# Antibody substitutions against a bacterial HPr domain-containing protein

Target, an HPr domain-containing protein: MKTLVIKLDTINDVKNFVNIVSKYDFDMDLMSGRYAVDAKSIMGIFSLDLAKPIKMEIYSDDCPDLMSEIQPFVSEA

Starting antibody Fv, each chain numbered sequentially: VH: QVQLVQSGAEVKKPGASVKVSCKASGYTFTDGGMHWVRQAPGQGLEWVGWISTGSGLTFYAQKFRGRVTMTRDTSISTAYMELSRLRSDDTAVYYCARHSYGPSKNALDYWGRGTLVTVSS VL: QAVLTQPPSVSGAPGQRVTISCTGSSSDDFEASLFHWYQQLPGTAPKLLIYGNNRRPSGVPDRFSGSKSGTSASLAITGLQAEDEADYYCQSEVTSLLQLVFGGGTQLTVL

Folding the sequences together gives this model.
């Protein structure tokens, strides 16, 4: 399992992010505060407080293509 | 023990408005969203829209844009759907359904029993 | 417009296997989407049956299973029983439109 922090600033960021993560078969969760939603659900993501950084959990130990594709959303904290 | 309790059946005339309520219990109401889905007699399920119960952000089905308003009152854990300028083909059972949080992620995991809205002249 | 198409009806004998298809109208709308399935018994509200293409909620028998290939999803029911007689709906999210879409529904008859 890998973890990182992301920031989704715009509706288009959310749309692009979901399109990327949905290509992969392994599970991925987004968390903000006490919420945990599936990273592959756009309605789930819009239930989060997007003004804040979001914790991402990736249930794969080997996902170099995913990590490369989501770099634009990775937050420096 | 999650429960969604909807308001009672309504009979309306064309041109009127209706407001249906959905009171949630058994979970933290602001932790997700609420969908509204309708079903006309003998017909399939039709999505009306969604509201984030935390933020109040809404997305509506295009067919209902301009006629539907979804709100919530977090102090009483209640979601509302108001449909205006009613016409006879709005006759349907209107369901609220919770946007899943946790094990049933991204699905409508708990549904109210439905509210029949009848529009007749 | 984003549409999920299901057969209007399917039937099977007790003990048999049936499948219900759900086909999305375009790759742009549905290829990356998750598919969910709901069972609606006569006179009742829908009940979540399958989520995230192939996952079962607690309490759903393992004779119900789901799968997805491209823009098409399939619900399979093995060991068909009389109580499986119901309407079945697929559902997906359309990311590009910020919309949720149901299929037209499939009436399952157990003969």
């Amino acid at each position: 399992m890998k973890t990182l922090v992301i920031k989704l600033d715009t509706i288009n960021d959310v749309k692009n992010f979901v399109n990327i993560v949905s290509k992969y078969d392994f599970d991925m969760d987004l968390m903000s505060g006490r919420y945990a939603v599936d990273a592959k659900s756009i309605m789930g993501i819009f239930s989060l407080d997007l003004a804040k950084p979001i914790k991402m959990e990736i249930y794969s130990d080997d996902c170099p293509d995913l990590m490369s594709e989501i770099q634009p959303f990775v937050s420096e904290a | 023990q999650v429960q969604l309790v909807q308001s009672g059946a309504e009979v309306k005339k064309p041109g009127a408005s209706v407001k249906v309520s959905c009171k949630a219990s058994g979970y933290t109401f602001t932790d997700g969203g609420m969908h509204w889905v309708r079903q006309a007699p003998g017909q399939g399920l039709e999505w009306v829209g969604w509201i984030s119960t935390g933020s109040g952000l809404t997305f509506y089905a295009q067919k209902f844009r301009g006629r539907v308003t979804m709100t919530r009152d977090t102090s009483i854990s209640t979601a509302y759907m108001e449909l205006s300028r009613l016409r006879s083909d709005d006759t349907a059972v209107y369901y609220c359904a919770r946007h899943s949080y946790g094990p049933s992620k991204n699905a409508l995991d708990y549904w109210g029993r439905g509210t029949l809205v009848t529009v007749s002249s | 417009q984003a549409v999920l198409t299901q057969p209007p009806s399917v039937s099977g004998a007790p003990g048999q296997r049936v499948t219900i298809s759900c086909t999305g109208s375009s790759s742009d709308d549905f290829e990356a989407s998750l598919f969910h399935w709901y069972q609606q018994l006569p006179g009742t509200a829908p009940k979540l049956l399958i989520y995230g293409n192939n996952r079962r909620p607690s309490g759903v028998p393992d004779r119900f299973s789901g799968s997805k290939s491209g823009t098409s999803a399939s619900l399979a029911i093995t060991g068909l029983q009389a109580e499986d007689e119901a309407d079945y709906y697929c559902q997906s999210e359309v990311t590009s439109l910020l919309q949720l879409v149901f299929g037209g529904g499939t009436q399952l008859t157990v003969l």

All structures and binding effects here were computed rather than measured, and could be mistaken.

## Trial 1: light-chain T95→I

The predicted outcome of T95→I, in light-chain CDR3, was no real change in binding. Threonine had rested against target K15, V18 and I42, and isoleucine kept only the two hydrophobic partners. The greasier side chain brought no evident benefit, so the starting design remained the current lead.

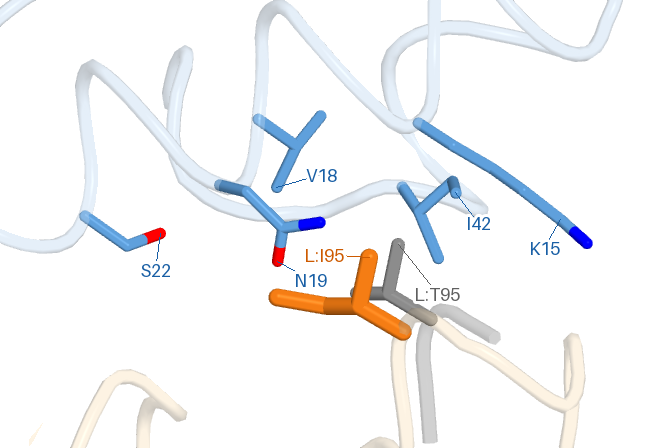
Light-chain T95→I near target K15, V18 and I42, with the old side chain gray, the new one orange and target residues blue. Dashes in these pictures mark polar contacts in a single prediction; the description keeps to bonds found in a majority of the models.

## Trial 2: heavy-chain D31→I and W50→Y, light-chain T95→W and L100→M

This variant, combining heavy-chain D31→I (CDR1) and W50→Y (CDR2) with light-chain T95→W and L100→M (CDR3), was predicted to bind more loosely than the current lead. Heavy-chain D31 had formed a salt bridge with target R34, and heavy-chain W50 had covered target M43 and F46. The variant could not be placed reliably on the target, so contacts could not explain the loss.

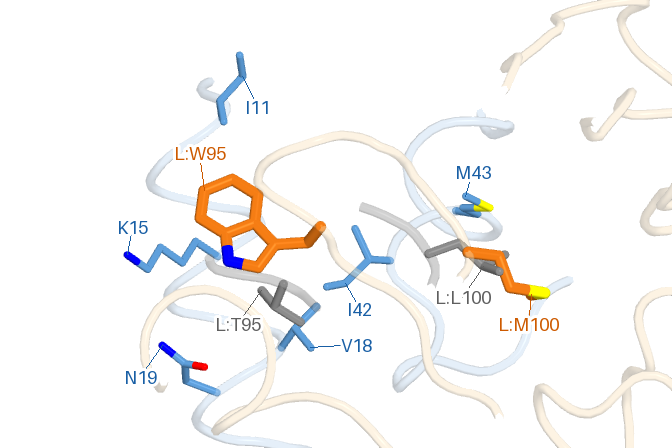
Light-chain T95→W and L100→M near target V18, I42 and M43.

## Trial 3: light-chain Q99→A

With Q99→A in light-chain CDR3, predicted engagement of the target was far better. Both residues only grazed target M43, but heavy-chain H35 and light-chain L100 now packed against that methionine, while some contacts with target S41, I42 and M43 lapsed elsewhere. Removing a long polar side chain may have let its neighbours settle around M43. This became the current lead.

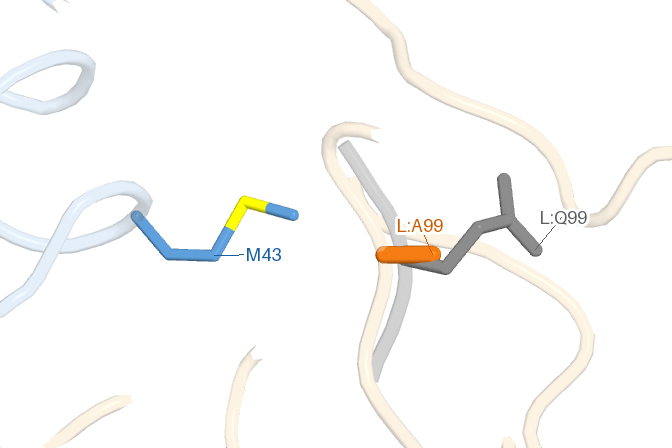
Light-chain Q99→A beside target M43.

## Trial 4: heavy-chain H99→M

The computed outcome of H99→M, in heavy-chain CDR3, was a loss of binding. Histidine had touched target M43 while hydrogen-bonding to target S41 and the G44 backbone. Methionine offered packing but neither bond, suggesting that this position needed a polar group. The lead kept histidine.

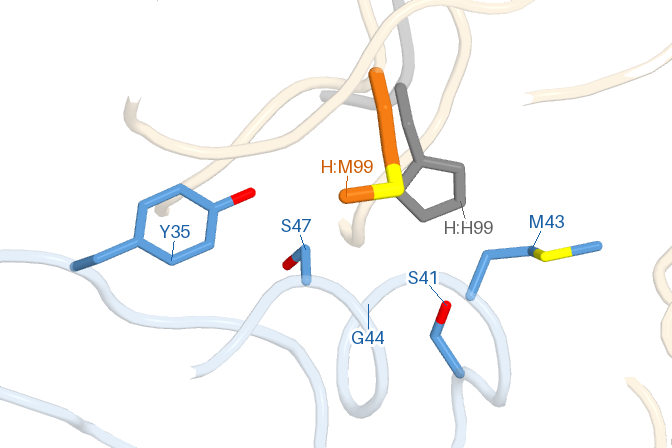
Heavy-chain H99→M near target S41, M43 and G44.

## Trial 5: heavy-chain Y101→V

The Y101→V variant, in heavy-chain CDR3, was modelled as a much looser binder and was dropped. Valine still met target Y35 and added V37, but the backbone hydrogen bond from heavy-chain G102 to target A36 disappeared, as did the bond from heavy-chain H99 to target S41. Valine branches close to the backbone and may have distorted the loop.

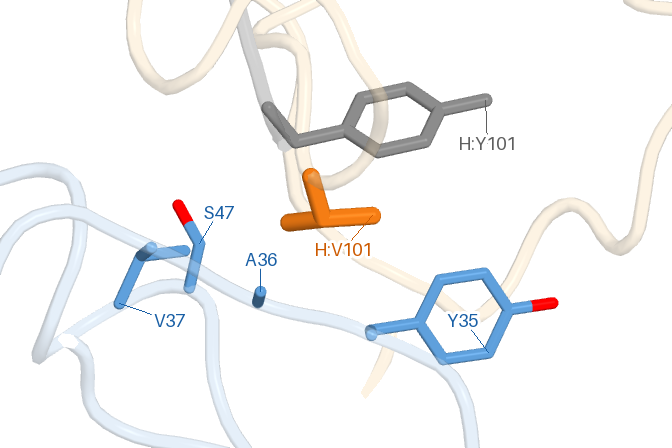
Heavy-chain Y101→V near target Y35, A36 and V37.

## Trial 6: light-chain A32→Q

With A32→Q in light-chain CDR1, the target was predicted to be held about as well as by the current lead. Alanine had touched target S22, and glutamine also reached K23 on the same helix. Reach alone apparently added little, and the lead stood.

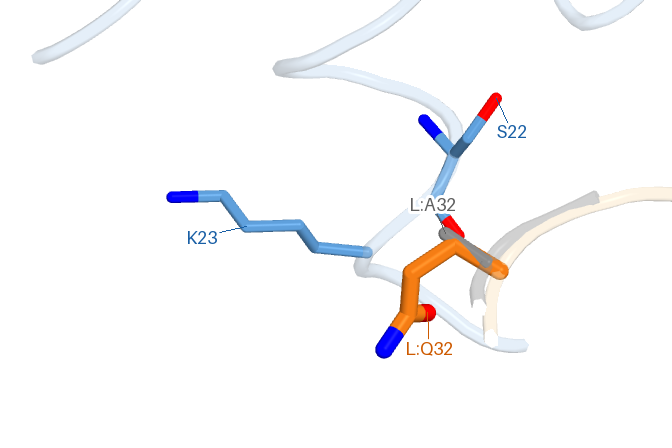
Light-chain A32→Q beside target S22 and K23.

## Trial 7: light-chain A32→Y

The predicted outcome of light-chain A32→Y was a gain in binding. Tyrosine met target S22 and K23, just as glutamine had. Its broad, rigid ring probably lay against the helix better than a flexible chain could. This variant became the current lead.

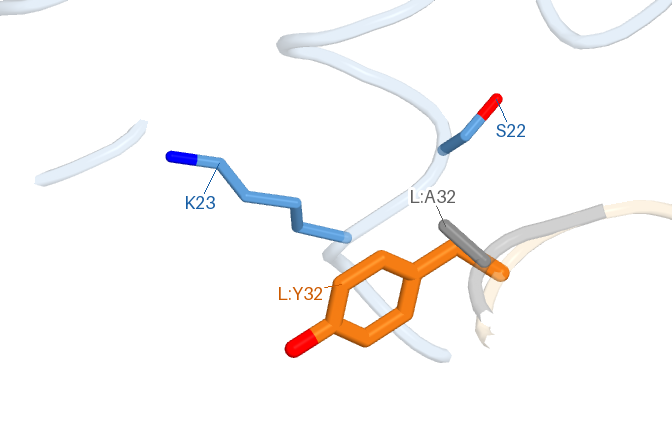
Light-chain A32→Y beside target S22 and K23.

## Trial 8: light-chain L34→Y

The L34→Y variant, in light-chain CDR1, was expected to bind far more loosely and was set aside. Tyrosine kept leucine's contact with target K40, but heavy-chain CDR3 lost hydrogen bonds to target S41 and D29, along with packing against Y35. The larger ring may have crowded that loop.

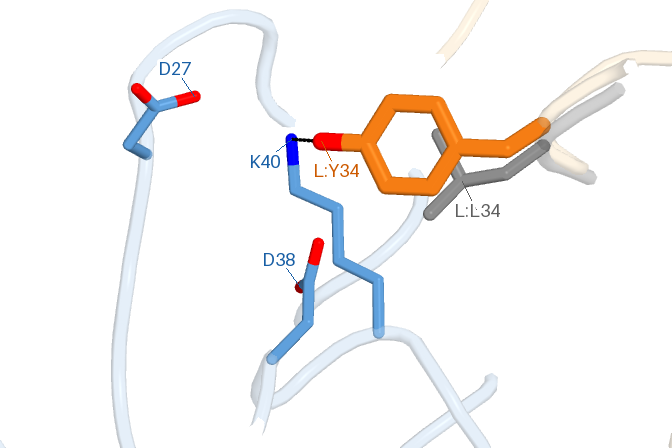
Light-chain L34→Y near target D27, D38 and K40.

## Trial 9: light-chain T95→R

With light-chain T95→R in place, modelled engagement was far worse than the current lead's. Arginine traded packing against target K15 and V18 for hydrogen bonds to S22 and the K40 backbone, while other residues' bonds to target K15 and S41 broke. A long, positive side chain seemed ill suited to a partly hydrophobic patch beside a lysine.

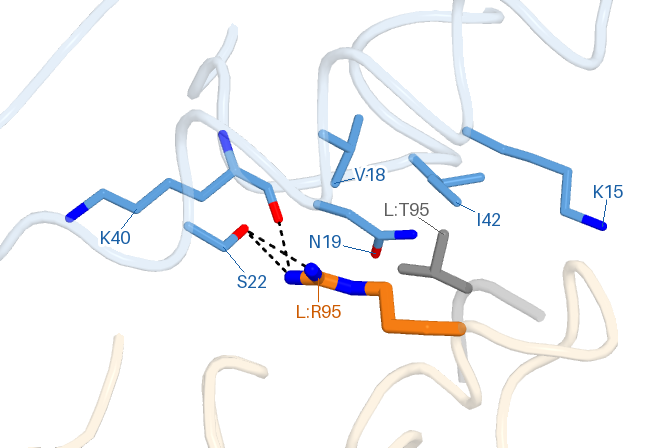
Light-chain T95→R near target K15, V18, S22 and K40.

## Trial 10: heavy-chain N106→L, light-chain Y32→I, T95→I and L98→P

The computed outcome of heavy-chain N106→L (CDR3) with light-chain Y32→I, T95→I and L98→P was a large loss of binding. Leucine could not replace asparagine's hydrogen bond to target D38, and light-chain I32 lost hold of the helix. In light-chain CDR3, neither I95 nor P98 retained contact with target K15. No substitution could be blamed individually, and none was kept.

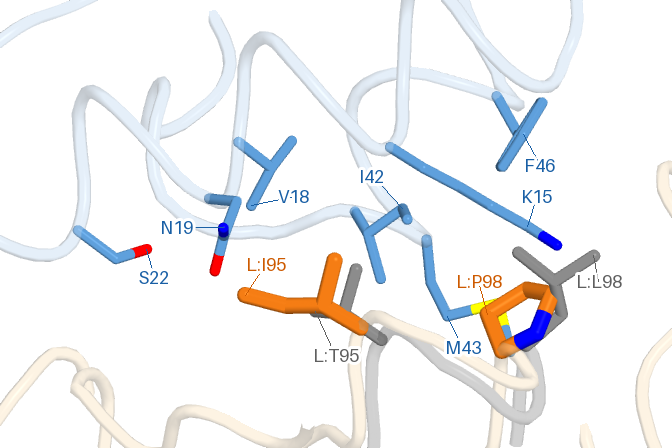
Light-chain L98→P and T95→I near target K15, V18, I42 and M43.

## Trial 11: heavy-chain Y101→L and N106→G, light-chain L34→Y and T95→V

The variant combining heavy-chain Y101→L and N106→G with light-chain L34→Y and T95→V was predicted to bind more tightly, and became the current lead. The two heavy-chain positions gave up their contacts with target Y35 and D38. Light-chain Y34 took over hydrogen bonding to D38, and heavy-chain K105 formed salt bridges with target D27 and D38. Light-chain V95 added target I42 to threonine's contacts.

L34→Y had fared badly alone, so its surroundings evidently mattered. Glycine at heavy-chain 106 may have made room for the ring, although no trial isolated that pairing.

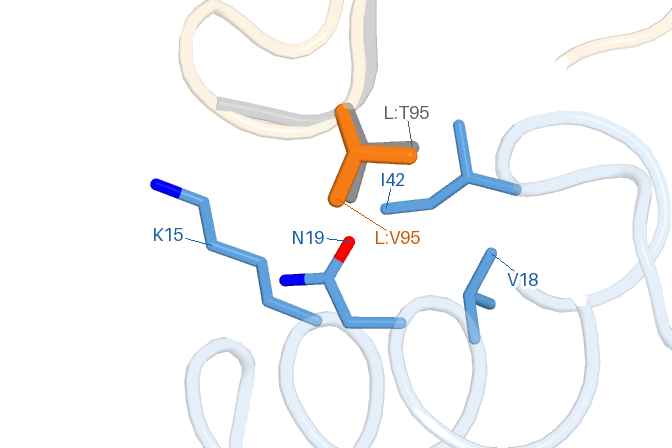
Light-chain T95→V near target K15, V18 and I42.

## Trial 12: heavy-chain S52→N

With S52→N in heavy-chain CDR2, predicted engagement roughly matched the current lead's. Serine had only brushed target F46 and S47, whereas asparagine hydrogen-bonded to the F46 backbone. That bond may merely have repaid the cost of displacing water. Serine stayed.

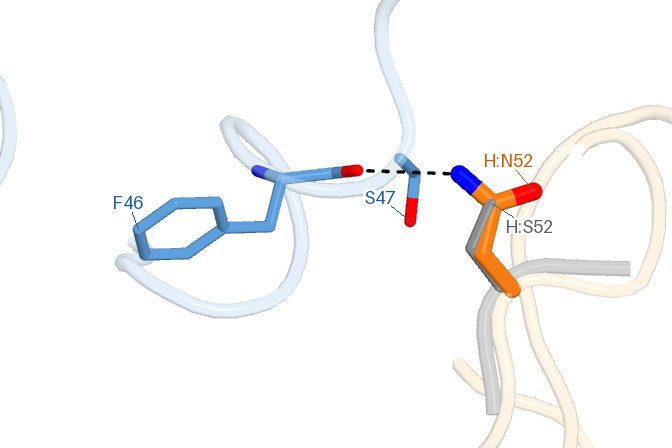
Heavy-chain S52→N beside target F46 and S47.

## Trial 13: heavy-chain D31→M

The modelled outcome of heavy-chain D31→M was no real change in binding, leaving the lead in place. Methionine kept the contact with target Y35 but lost the salt bridge to R34. That charge pair may have been worth little, as is common where water can reach one.

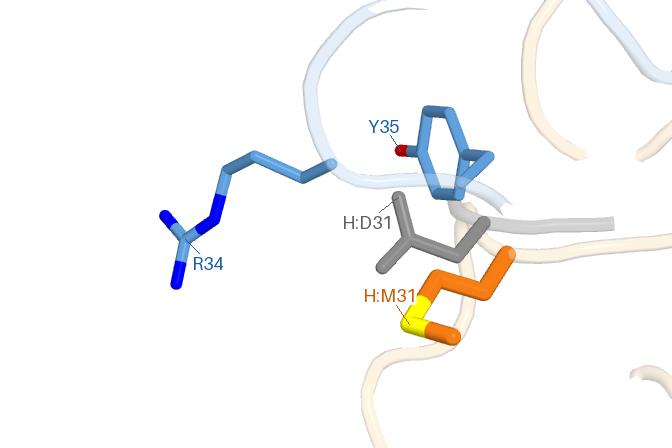
Heavy-chain D31→M beside target R34 and Y35.

## Trial 14: light-chain Y32→H

The light-chain Y32→H variant was predicted to bind on par with the current lead and was not adopted. Histidine preserved the packing against target S22 and K23, consistent with a flat ring mattering more than tyrosine's hydroxyl.

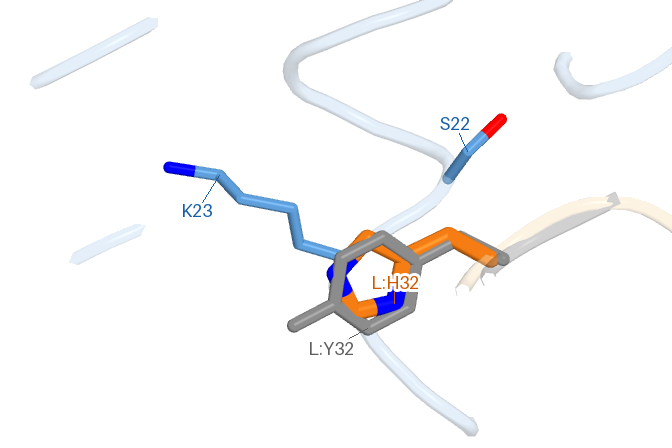
Light-chain Y32→H beside target S22 and K23.

## Trial 15: light-chain S96→R

With S96→R in light-chain CDR3, the target was expected to be bound about as well as before. Both residues hydrogen-bonded to target K15 through their own backbone, which probably explained the tolerance. The lead kept serine.

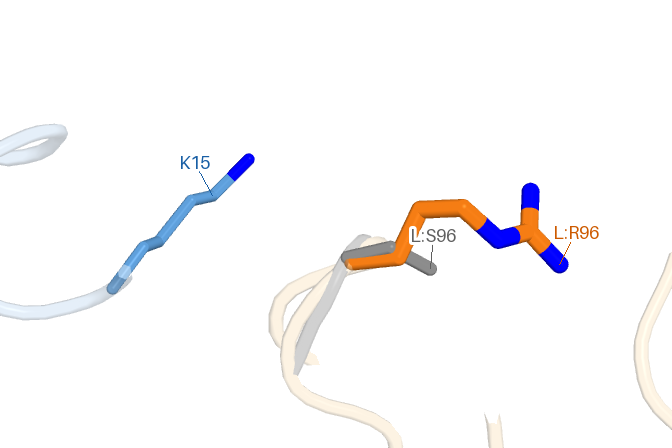
Light-chain S96→R beside target K15.

## Trial 16: light-chain E93→M

The predicted outcome of E93→M, in light-chain CDR3, was weaker binding. Glutamate had hydrogen-bonded to target S41 and the I42 backbone. Methionine only leaned against target I42 and M43, and packing elsewhere thinned. Hydrophobic contact apparently could not replace this polar anchor, so glutamate stayed.

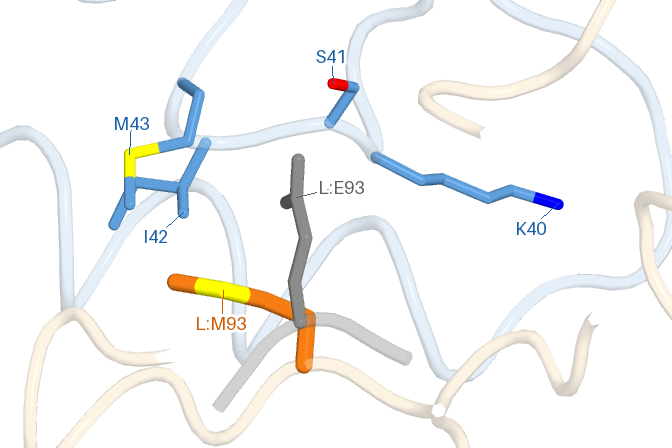
Light-chain E93→M near target S41, I42 and M43.

## Trial 17: heavy-chain D31→Q

The heavy-chain D31→Q variant was about level with the current lead in computed binding and did not replace it. Like methionine, glutamine retained target Y35 without the salt bridge to R34, again suggesting that the charge was dispensable.

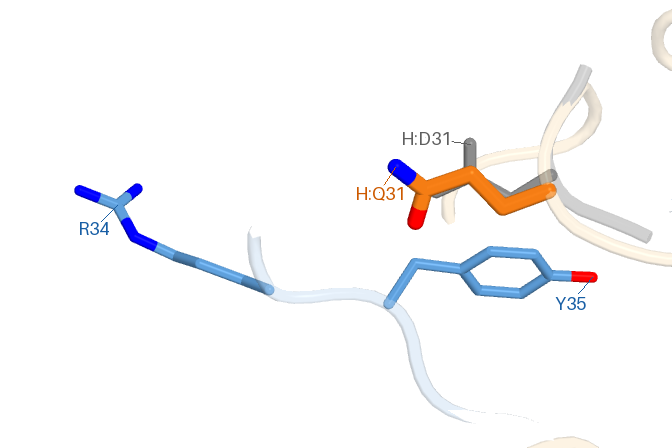
Heavy-chain D31→Q beside target R34 and Y35.

## Trial 18: heavy-chain T28→G, F59→L and G102→D, light-chain Y32→F

With heavy-chain T28→G (CDR1), F59→L (CDR2) and G102→D (CDR3) plus light-chain Y32→F, predicted engagement was far worse. Heavy-chain G28 lost a marginal contact with target R34, heavy-chain L59 no longer reached target F46, and heavy-chain D102 lacked glycine's backbone bond to target A36. Light-chain F32 made no lasting contact despite its ring. These effects could not be separated, and the lead stood.

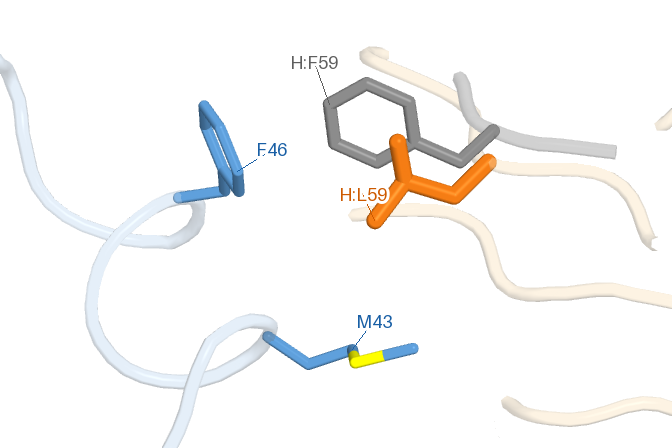
Heavy-chain F59→L beside target M43 and F46.

## The resulting design

The best design came from trial 11 and was predicted to bind far better than the start. It carried heavy-chain Y101→L and N106→G, and light-chain A32→Y, L34→Y, T95→V and Q99→A.

Final sequence: VH: QVQLVQSGAEVKKPGASVKVSCKASGYTFTDGGMHWVRQAPGQGLEWVGWISTGSGLTFYAQKFRGRVTMTRDTSISTAYMELSRLRSDDTAVYYCARHSLGPSKGALDYWGRGTLVTVSS VL: QAVLTQPPSVSGAPGQRVTISCTGSSSDDFEYSYFHWYQQLPGTAPKLLIYGNNRRPSGVPDRFSGSKSGTSASLAITGLQAEDEADYYCQSEVVSLLALVFGGGTQLTVL

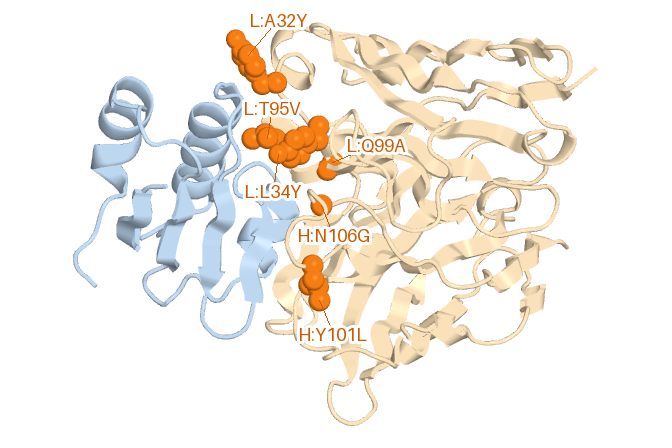
The final complex, with the target pale blue, the binder pale orange and side chains differing from the start as orange spheres.

## What this target wants from a binder

The predictions favored hydrophobic cover over target M43 and F46, supplied by heavy-chain W47, W50, L57 and F59 and light-chain L98 and L100, with a small residue at light-chain 99. Beside that patch, they favored hydrogen bonds from heavy-chain H99 and light-chain E93 to target S41 and the nearby backbone.

Along the target's helix, tyrosine or histidine suited light-chain 32, and a compact branched residue suited light-chain 95. In the best design, heavy-chain K105 and light-chain R55 and Y34 served the acidic patch at target D27 and D38, while heavy-chain G102 bonded to target A36. Heavy-chain 31 and 52 and light-chain 96 tolerated the changes tried.

The predictions disfavored methionine in place of either polar anchor, arginine at light-chain 95, valine at heavy-chain 101, and tyrosine at light-chain 34 without its accompanying substitutions.